Client: What surface of the target, a tail terminator protein, does this nanobody cover?

Target sequence: MSARHFIYGSMVEDSELLELVGELNPRIFAKKTMTSSKEIHPFIVYKLGNETLEVANEEWEASRQFFQIWVHDYHDSDTGDYETIDKVIERLRKIFYLKNSKEEGVWITNWVETSQDLNDDTLNTLFKYVRFQLIRRAQ

Starting nanobody: QVQLQESGGGLVQPGGSLRLSCAASGSLENVFQLGWYRQAPGKQRELVAAIRSSGRTAYADSVKGRFTISRDNAKNTVYLQMNSLKPEDTAVYYCTARDYEIESDYWGQGTQVTVSS

Predicted starting complex, target first:
């Protein structure tokens, strides 16, 4: 099982996250280009970084890989705020709090950073991102 | 890639039941969700039921309590049990498989369900 399977699976199996981003058709994307629309918010985009060697010996190897999750919410100048975004990020931090998985070979996840308040004028959204790392068995 | 074969559609009276089946085959390693869409004449397709690899299910509000999605992992077959059928359930029902790597659905050919007295 891959790191991507682990990251995506951890999110879509969490009922509290899905209450925020949709239960039947969760708004969690890796590659889709989003267009502006009130009806599809809040939404999540996630991306994996480079996988690099963490430790190796003659018997086994472990790798490190960062992953980053962007949380967008529709920006309406009269009603937009970061409250929903912060709820989503708080839930993501609980999902990936020192998480492990035997099936995917994930030993641990760690929170790395949470961004400041940001906005995207092209998508007409407010957003923040959270970054994690995972350490997993390479072979 | 992924092939989906549906069966079980037909004509049924209001209040009746029908069970749809969908056999999935091909490259299934990236398929995280199997589900059923429907499309009534003149309407957009809507996702009515989904089952995830974990066995977790989800339903549209319009079918909750009446439809049940289930999966036989040994046969890679997904079922939609439709009870208490109403005329507004009349539609072409499509089996779908969602691949999380390409973020796209594979689709079956569809099976007609008609609820009429």

Consultant: It covers the target's first helix, around Arg4 to Glu13, and a loop stretch from Glu23 to Lys32. Numbering is sequential along each chain, not an antibody scheme. All structures and binding outcomes here are computed predictions, not measurements.

Client: In the model, does glutamate in place of the binder's Tyr100, in CDR3, tighten or loosen the complex?

Consultant: It loosens the modelled complex, so tyrosine stays. The ring lies against target Arg4, His5 and Tyr8. Glutamate keeps His5 and Tyr8 but loses Arg4 despite their opposite charges, suggesting that charge cannot replace the ring's broad surface.

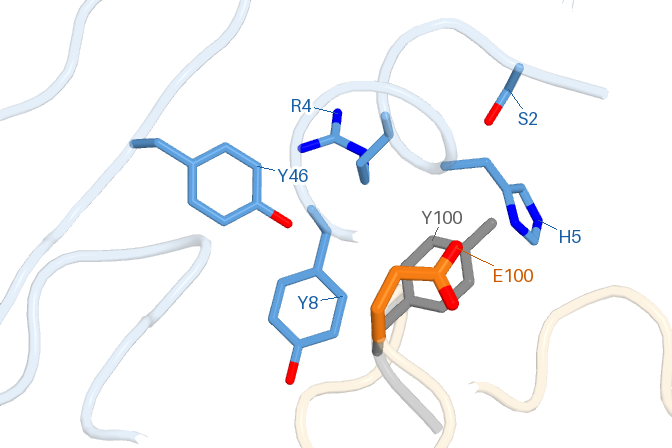
Glutamate (orange) in place of binder Tyr100 (gray), with target Arg4, His5 and Tyr8 (blue). In every panel, a dashed line is a polar contact in that particular model; the text counts only contacts that most of the models share.

Client: Good or bad for binding: alanine in place of Thr57, in CDR2?

Consultant: Good, by prediction, and this becomes the running best. Neither residue makes lasting contact with the target. Binder Tyr100 gains a hydrogen bond to the target's His5 backbone, so the benefit may be indirect.

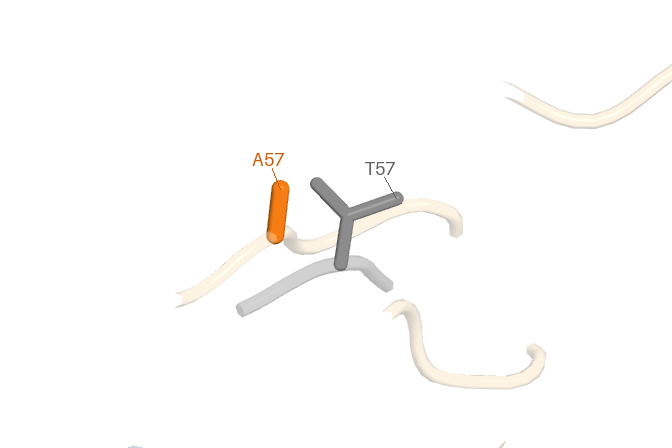
Alanine in place of binder Thr57, with no target residue close enough to draw.

Client: Does isoleucine in place of Arg98, in CDR3, raise, lower or preserve binding?

Consultant: It lowers predicted binding sharply. Arginine hydrogen-bonds to target Asn25, whereas isoleucine finds no stable partner, and the binder's framework Leu47 also loses Asn25. A short, branched side chain may fill this space poorly.

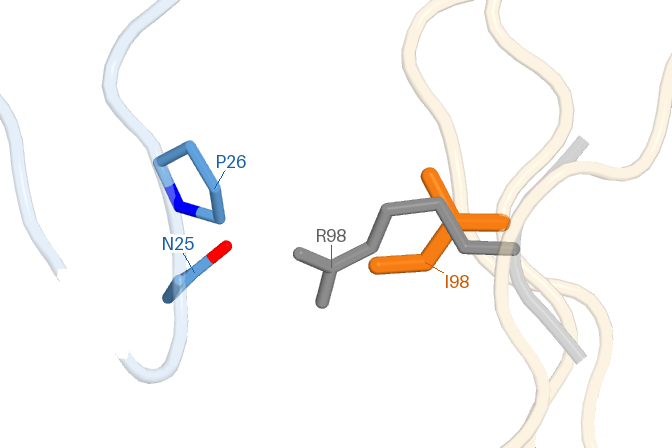
Isoleucine in place of binder Arg98, with target Asn25 and Pro26.

Client: Is the design with asparagine in place of Tyr100 stronger or weaker than the running best?

Consultant: Weaker, as modelled. Asparagine touches only target Tyr8, giving up Arg4 and His5, backbone hydrogen bond included. Binder Glu101 gains a bond to target Ser2, apparently too little to make up for the ring.

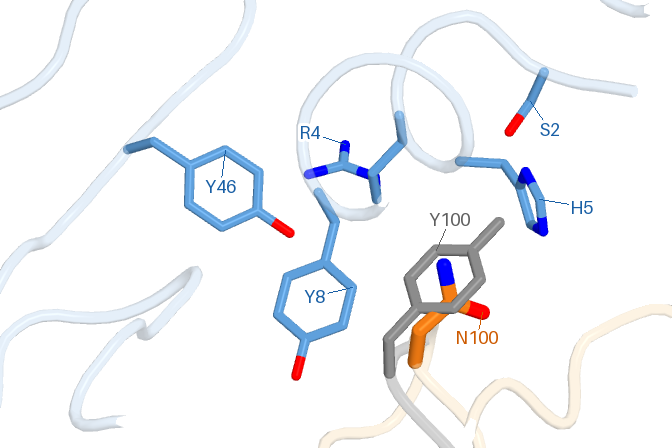
Asparagine in place of binder Tyr100, with target Ser2, Arg4, His5 and Tyr8.

Client: If the binder carried leucine in place of Phe32, in CDR1, would binding get stronger?

Consultant: No, it is expected to stay about the same, and phenylalanine is kept. The ring covers target His5, Tyr8, Gly9 and Val12. Leucine retains His5 and Tyr8, while binder Arg52 picks up target Glu13. A fairly large hydrophobic side chain seems sufficient.

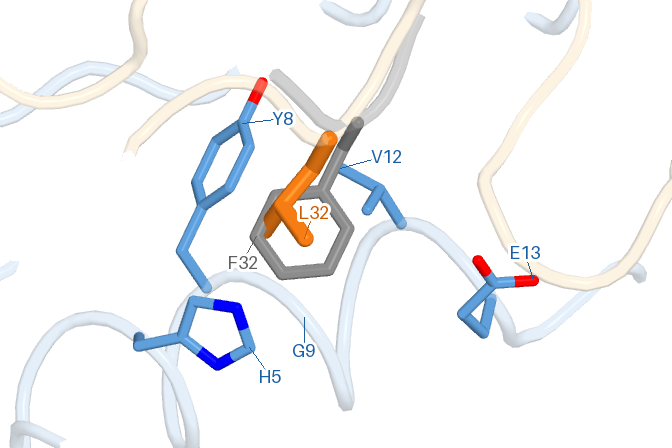
Leucine in place of binder Phe32, with target His5, Tyr8, Gly9 and Val12.

Client: Does lysine in place of Ala50, in CDR2, tighten or loosen the modelled complex?

Consultant: It loosens it greatly in the model. Alanine just grazes target Leu24. The lysine design cannot be placed reliably, so its contacts are unknown, but a long, charged side chain probably fits badly beside that leucine.

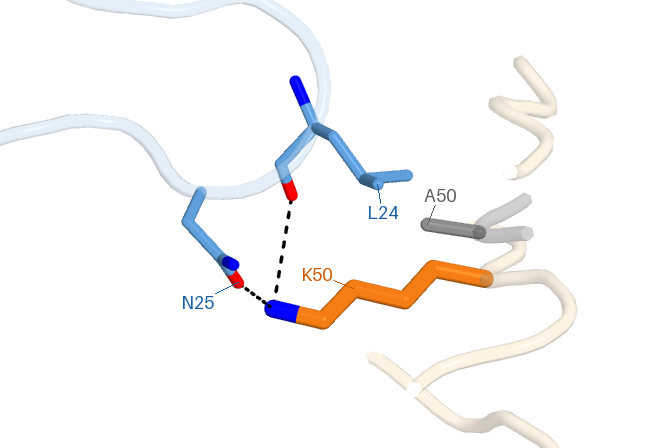
Lysine in place of binder Ala50, with target Leu24 and Asn25.

Client: Good or bad for binding: valine in place of Ala50?

Consultant: Neither, the prediction says, so alanine stays. Valine rests more fully against target Leu24. The site appears to accept a small hydrophobic residue without rewarding the extra contact.

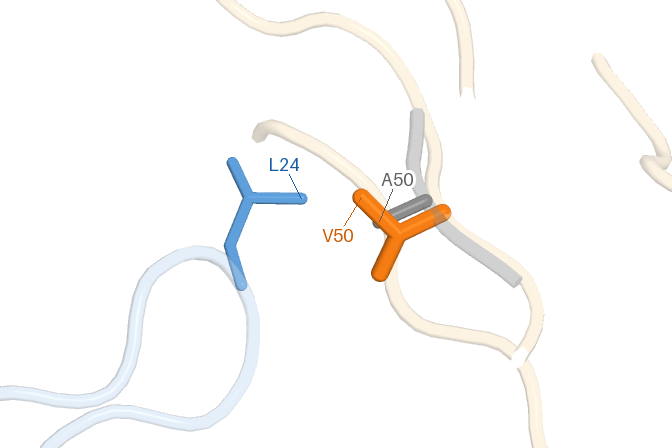
Valine in place of binder Ala50, with target Leu24.

Client: Do arginine in place of Phe32 and proline in place of Tyr100 together raise, lower or preserve binding?

Consultant: They lower computed binding. Arginine gains a salt bridge to target Glu104 and a hydrogen bond to the His5 backbone, but loses Val12. Proline gives up target Arg4 and tyrosine's bond to His5. Binder Glu103 also lets go of target Phe29 and Ala30. Neither substitution can be blamed alone.

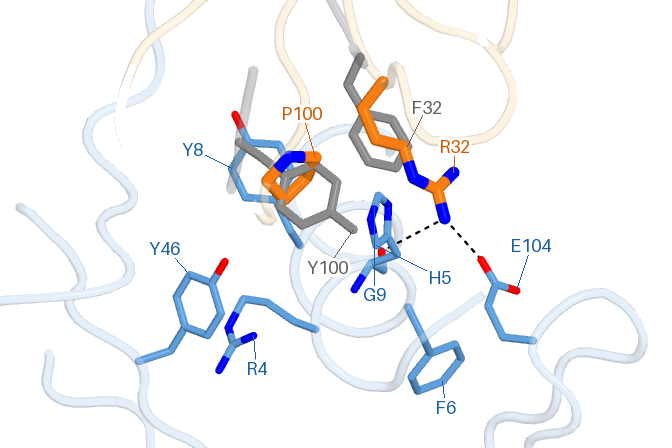
Arginine and proline in place of binder Phe32 and Tyr100, with target Arg4, His5, Tyr8 and Glu104.

Client: With valine in place of Phe32 and tyrosine in place of Arg98, is the binder stronger or weaker?

Consultant: Weaker than the running best, by prediction. Both new side chains touch only target Tyr8, so position 32 covers less of the helix and position 98 loses its bond to target Asn25. Nearby binder residues also shed contacts with the target loop. This design alone cannot separate the two effects.

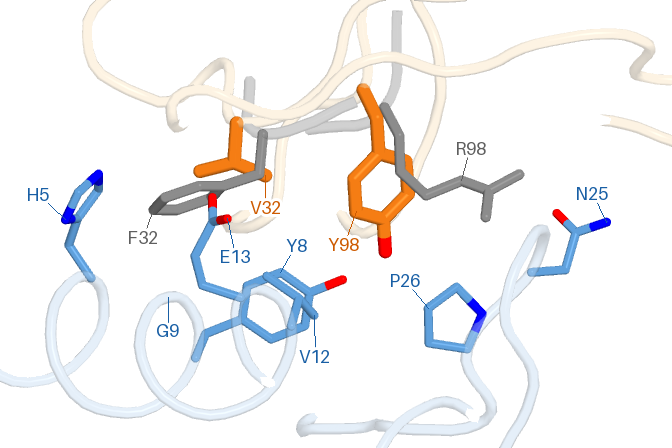
Valine and tyrosine in place of binder Phe32 and Arg98, with target Tyr8, Val12 and Asn25.

Client: If the binder carried leucine in place of Tyr100, would binding get stronger?

Consultant: No, it is predicted to weaken instead. Leucine meets target His5 and Tyr8 but loses Arg4 and the His5 backbone bond, and binder Glu101 loses its salt bridge to that arginine. Hydrophobicity alone seems insufficient here.

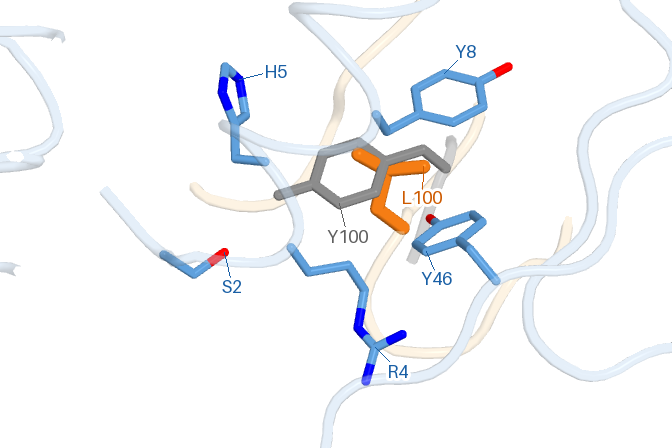
Leucine in place of binder Tyr100, with target Arg4, His5 and Tyr8.

Client: Does arginine in place of Tyr100 tighten or loosen the complex?

Consultant: It loosens the modelled complex severely. No trustworthy arrangement emerges to compare with tyrosine's contacts. Repulsion from target Arg4 is plausible, but only an inference.

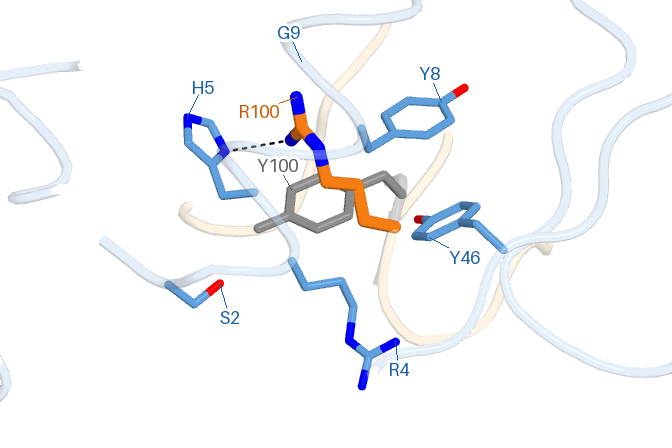
Arginine in place of binder Tyr100, with target Arg4, His5 and Tyr8.

Client: Good or bad: valine in place of Phe32 with histidine in place of Arg52, in CDR2?

Consultant: Very bad for predicted binding. Valine again reaches only target Tyr8. Histidine keeps arginine's contact with target Pro26 and its bond to the Glu23 backbone, while trading Leu18 for Val12. Binder Ser54 loses its bond to target Glu13, and binder Tyr100 loses target Tyr8 and the His5 bond. Either substitution could contribute.

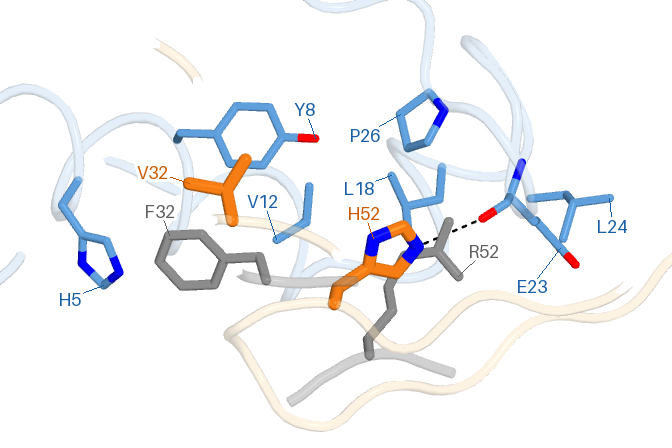
Valine and histidine in place of binder Phe32 and Arg52, with target Tyr8, Val12, Leu18 and Glu23.

Client: Now that the binder has Ala57, does glutamate in place of Tyr100 raise, lower or preserve binding?

Consultant: It lowers computed binding, this time steeply. Of tyrosine's partners, glutamate keeps only target Tyr8. Binder Phe32 also loses target Val12, and binder Arg52 loses target Pro26, suggesting that the ring helps seat other parts of the interface.

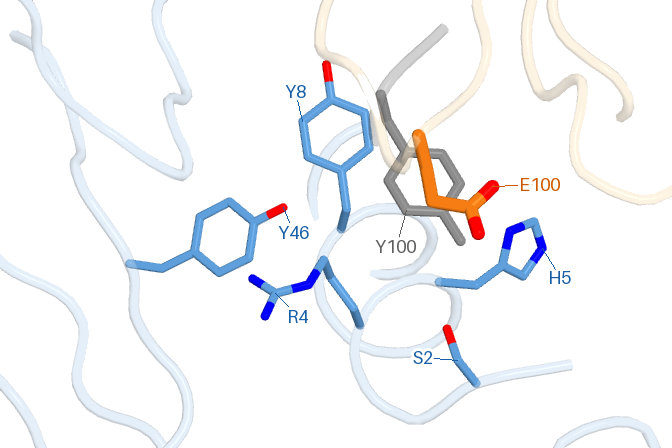
Glutamate in place of binder Tyr100, with target Arg4, His5 and Tyr8.

Client: Is the design with only tyrosine in place of Arg98 stronger or weaker than the running best?

Consultant: Stronger in the prediction, and it is carried forward. The bond to target Asn25 goes and tyrosine merely brushes target Tyr8, so the contacts do not explain the gain. Losing that bond therefore seems insufficient to explain isoleucine's result, and valine is the likely problem in the earlier pairing with this tyrosine.

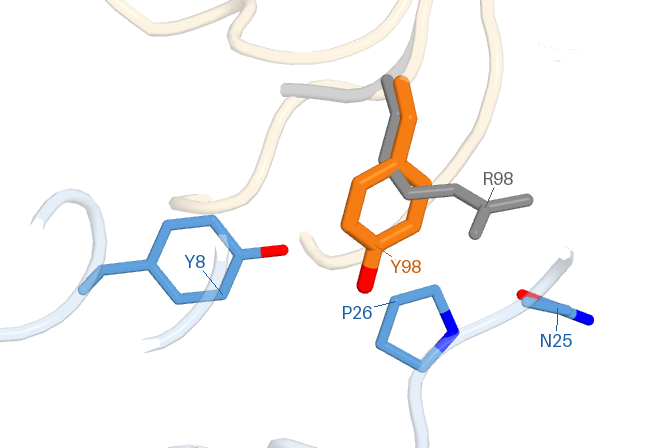
Tyrosine in place of binder Arg98, with target Tyr8, Asn25 and Pro26.

Client: If CDR2 carried arginine in place of Ser53 and serine in place of Arg56, would binding get stronger?

Consultant: Yes, it is predicted to, and both join the running best. Position 53 bonds to target Glu13 through its backbone before and after, while position 56 draws back from target Ser15. Binder Arg52 exchanges target Pro26 for Val12 and Leu18. That hydrophobic contact may help, but neither substitution can take sole credit.

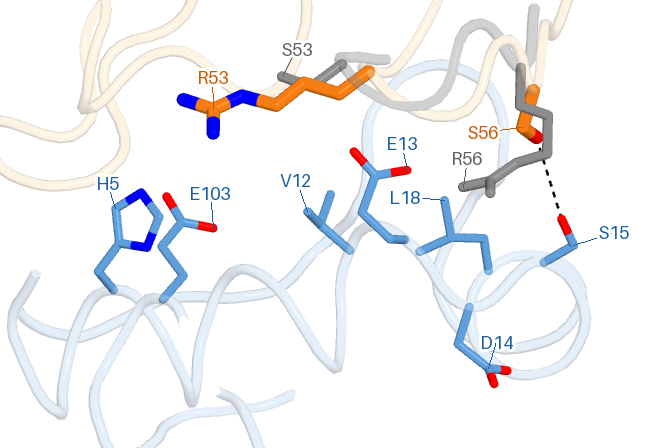
Arginine and serine in place of binder Ser53 and Arg56, with target Val12, Glu13, Ser15 and Leu18.

Client: Does serine in place of Tyr100 tighten or loosen the complex?

Consultant: It loosens the computed complex. Serine touches target Tyr8 but loses Arg4 and His5. It shares tyrosine's hydroxyl, yet is probably too small to span this patch.

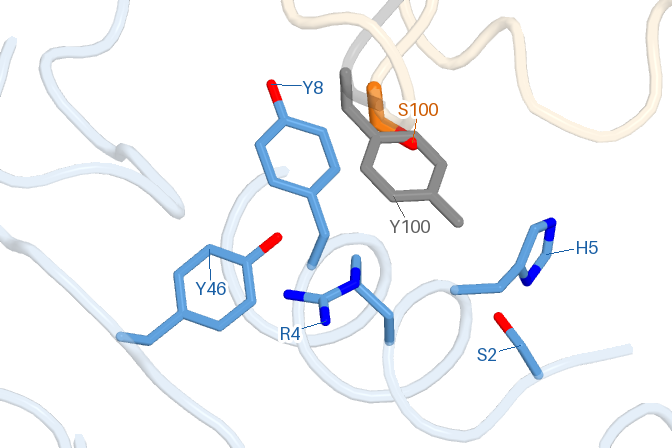
Serine in place of binder Tyr100, with target Arg4, His5 and Tyr8.

Client: Good or bad for binding: aspartate in place of the binder's Glu103, in CDR3?

Consultant: Bad, as modelled. Glutamate lies along target Phe29, Ala30 and Lys31, and hydrogen-bonds to the backbone of Ala30, Lys31 and Lys32. Aspartate rests only against Phe29 and loses the Lys32 bond. The charge is unchanged, so the shorter reach probably matters.

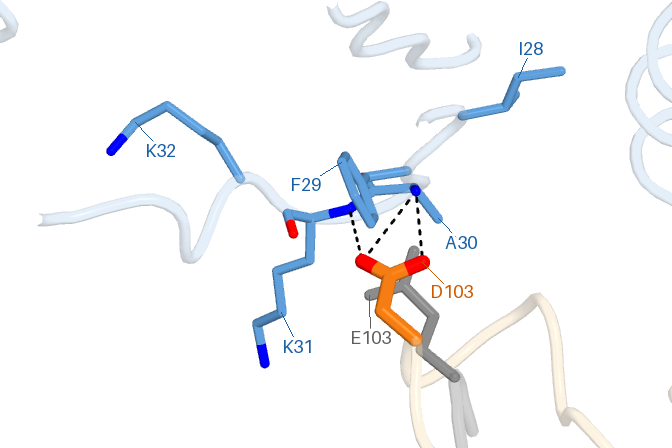
Aspartate in place of binder Glu103, with target Phe29, Ala30, Lys31 and Lys32.

Client: Which design is best overall?

Consultant: The one with alanine in place of Thr57, tyrosine in place of Arg98, arginine in place of Ser53 and serine in place of Arg56. Its predicted binding is far better than the start's, and its interface is confidently modelled.

Final nanobody: QVQLQESGGGLVQPGGSLRLSCAASGSLENVFQLGWYRQAPGKQRELVAAIRRSGSAAYADSVKGRFTISRDNAKNTVYLQMNSLKPEDTAVYYCTAYDYEIESDYWGQGTQVTVSS

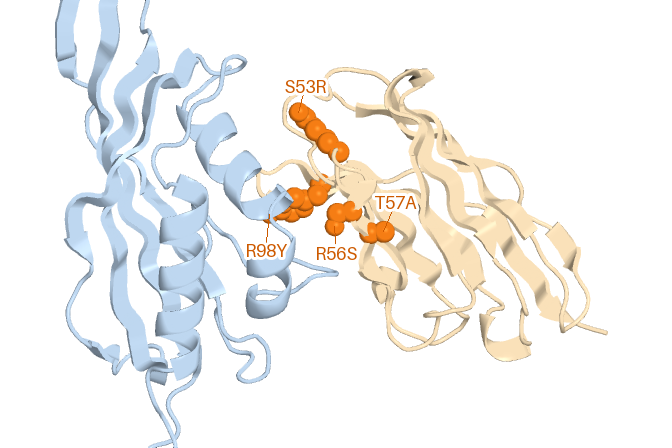
The final complex, with the target pale blue, the binder pale orange and the changed side chains as orange spheres.

Client: What does this target want from a binder?

Consultant: Against the target's first helix, the predictions favor tyrosine at binder position 100 over every replacement tried, and phenylalanine or leucine at 32. Along the target backbone from Ala30 to Lys32, they favor glutamate's reach at binder position 103. Binder Arg52 links the helix to the loop, binder Ser54 bonds to target Glu13, and a small hydrophobic residue at 50 suits target Leu24.

The predicted gains come from side chains with little direct contact: Ala57, Tyr98, and Arg53 paired with Ser56, all on the binder. The predictions argue against giving up the ring at 100, shortening 103, lysine at 50, isoleucine at 98 and, probably, valine at 32.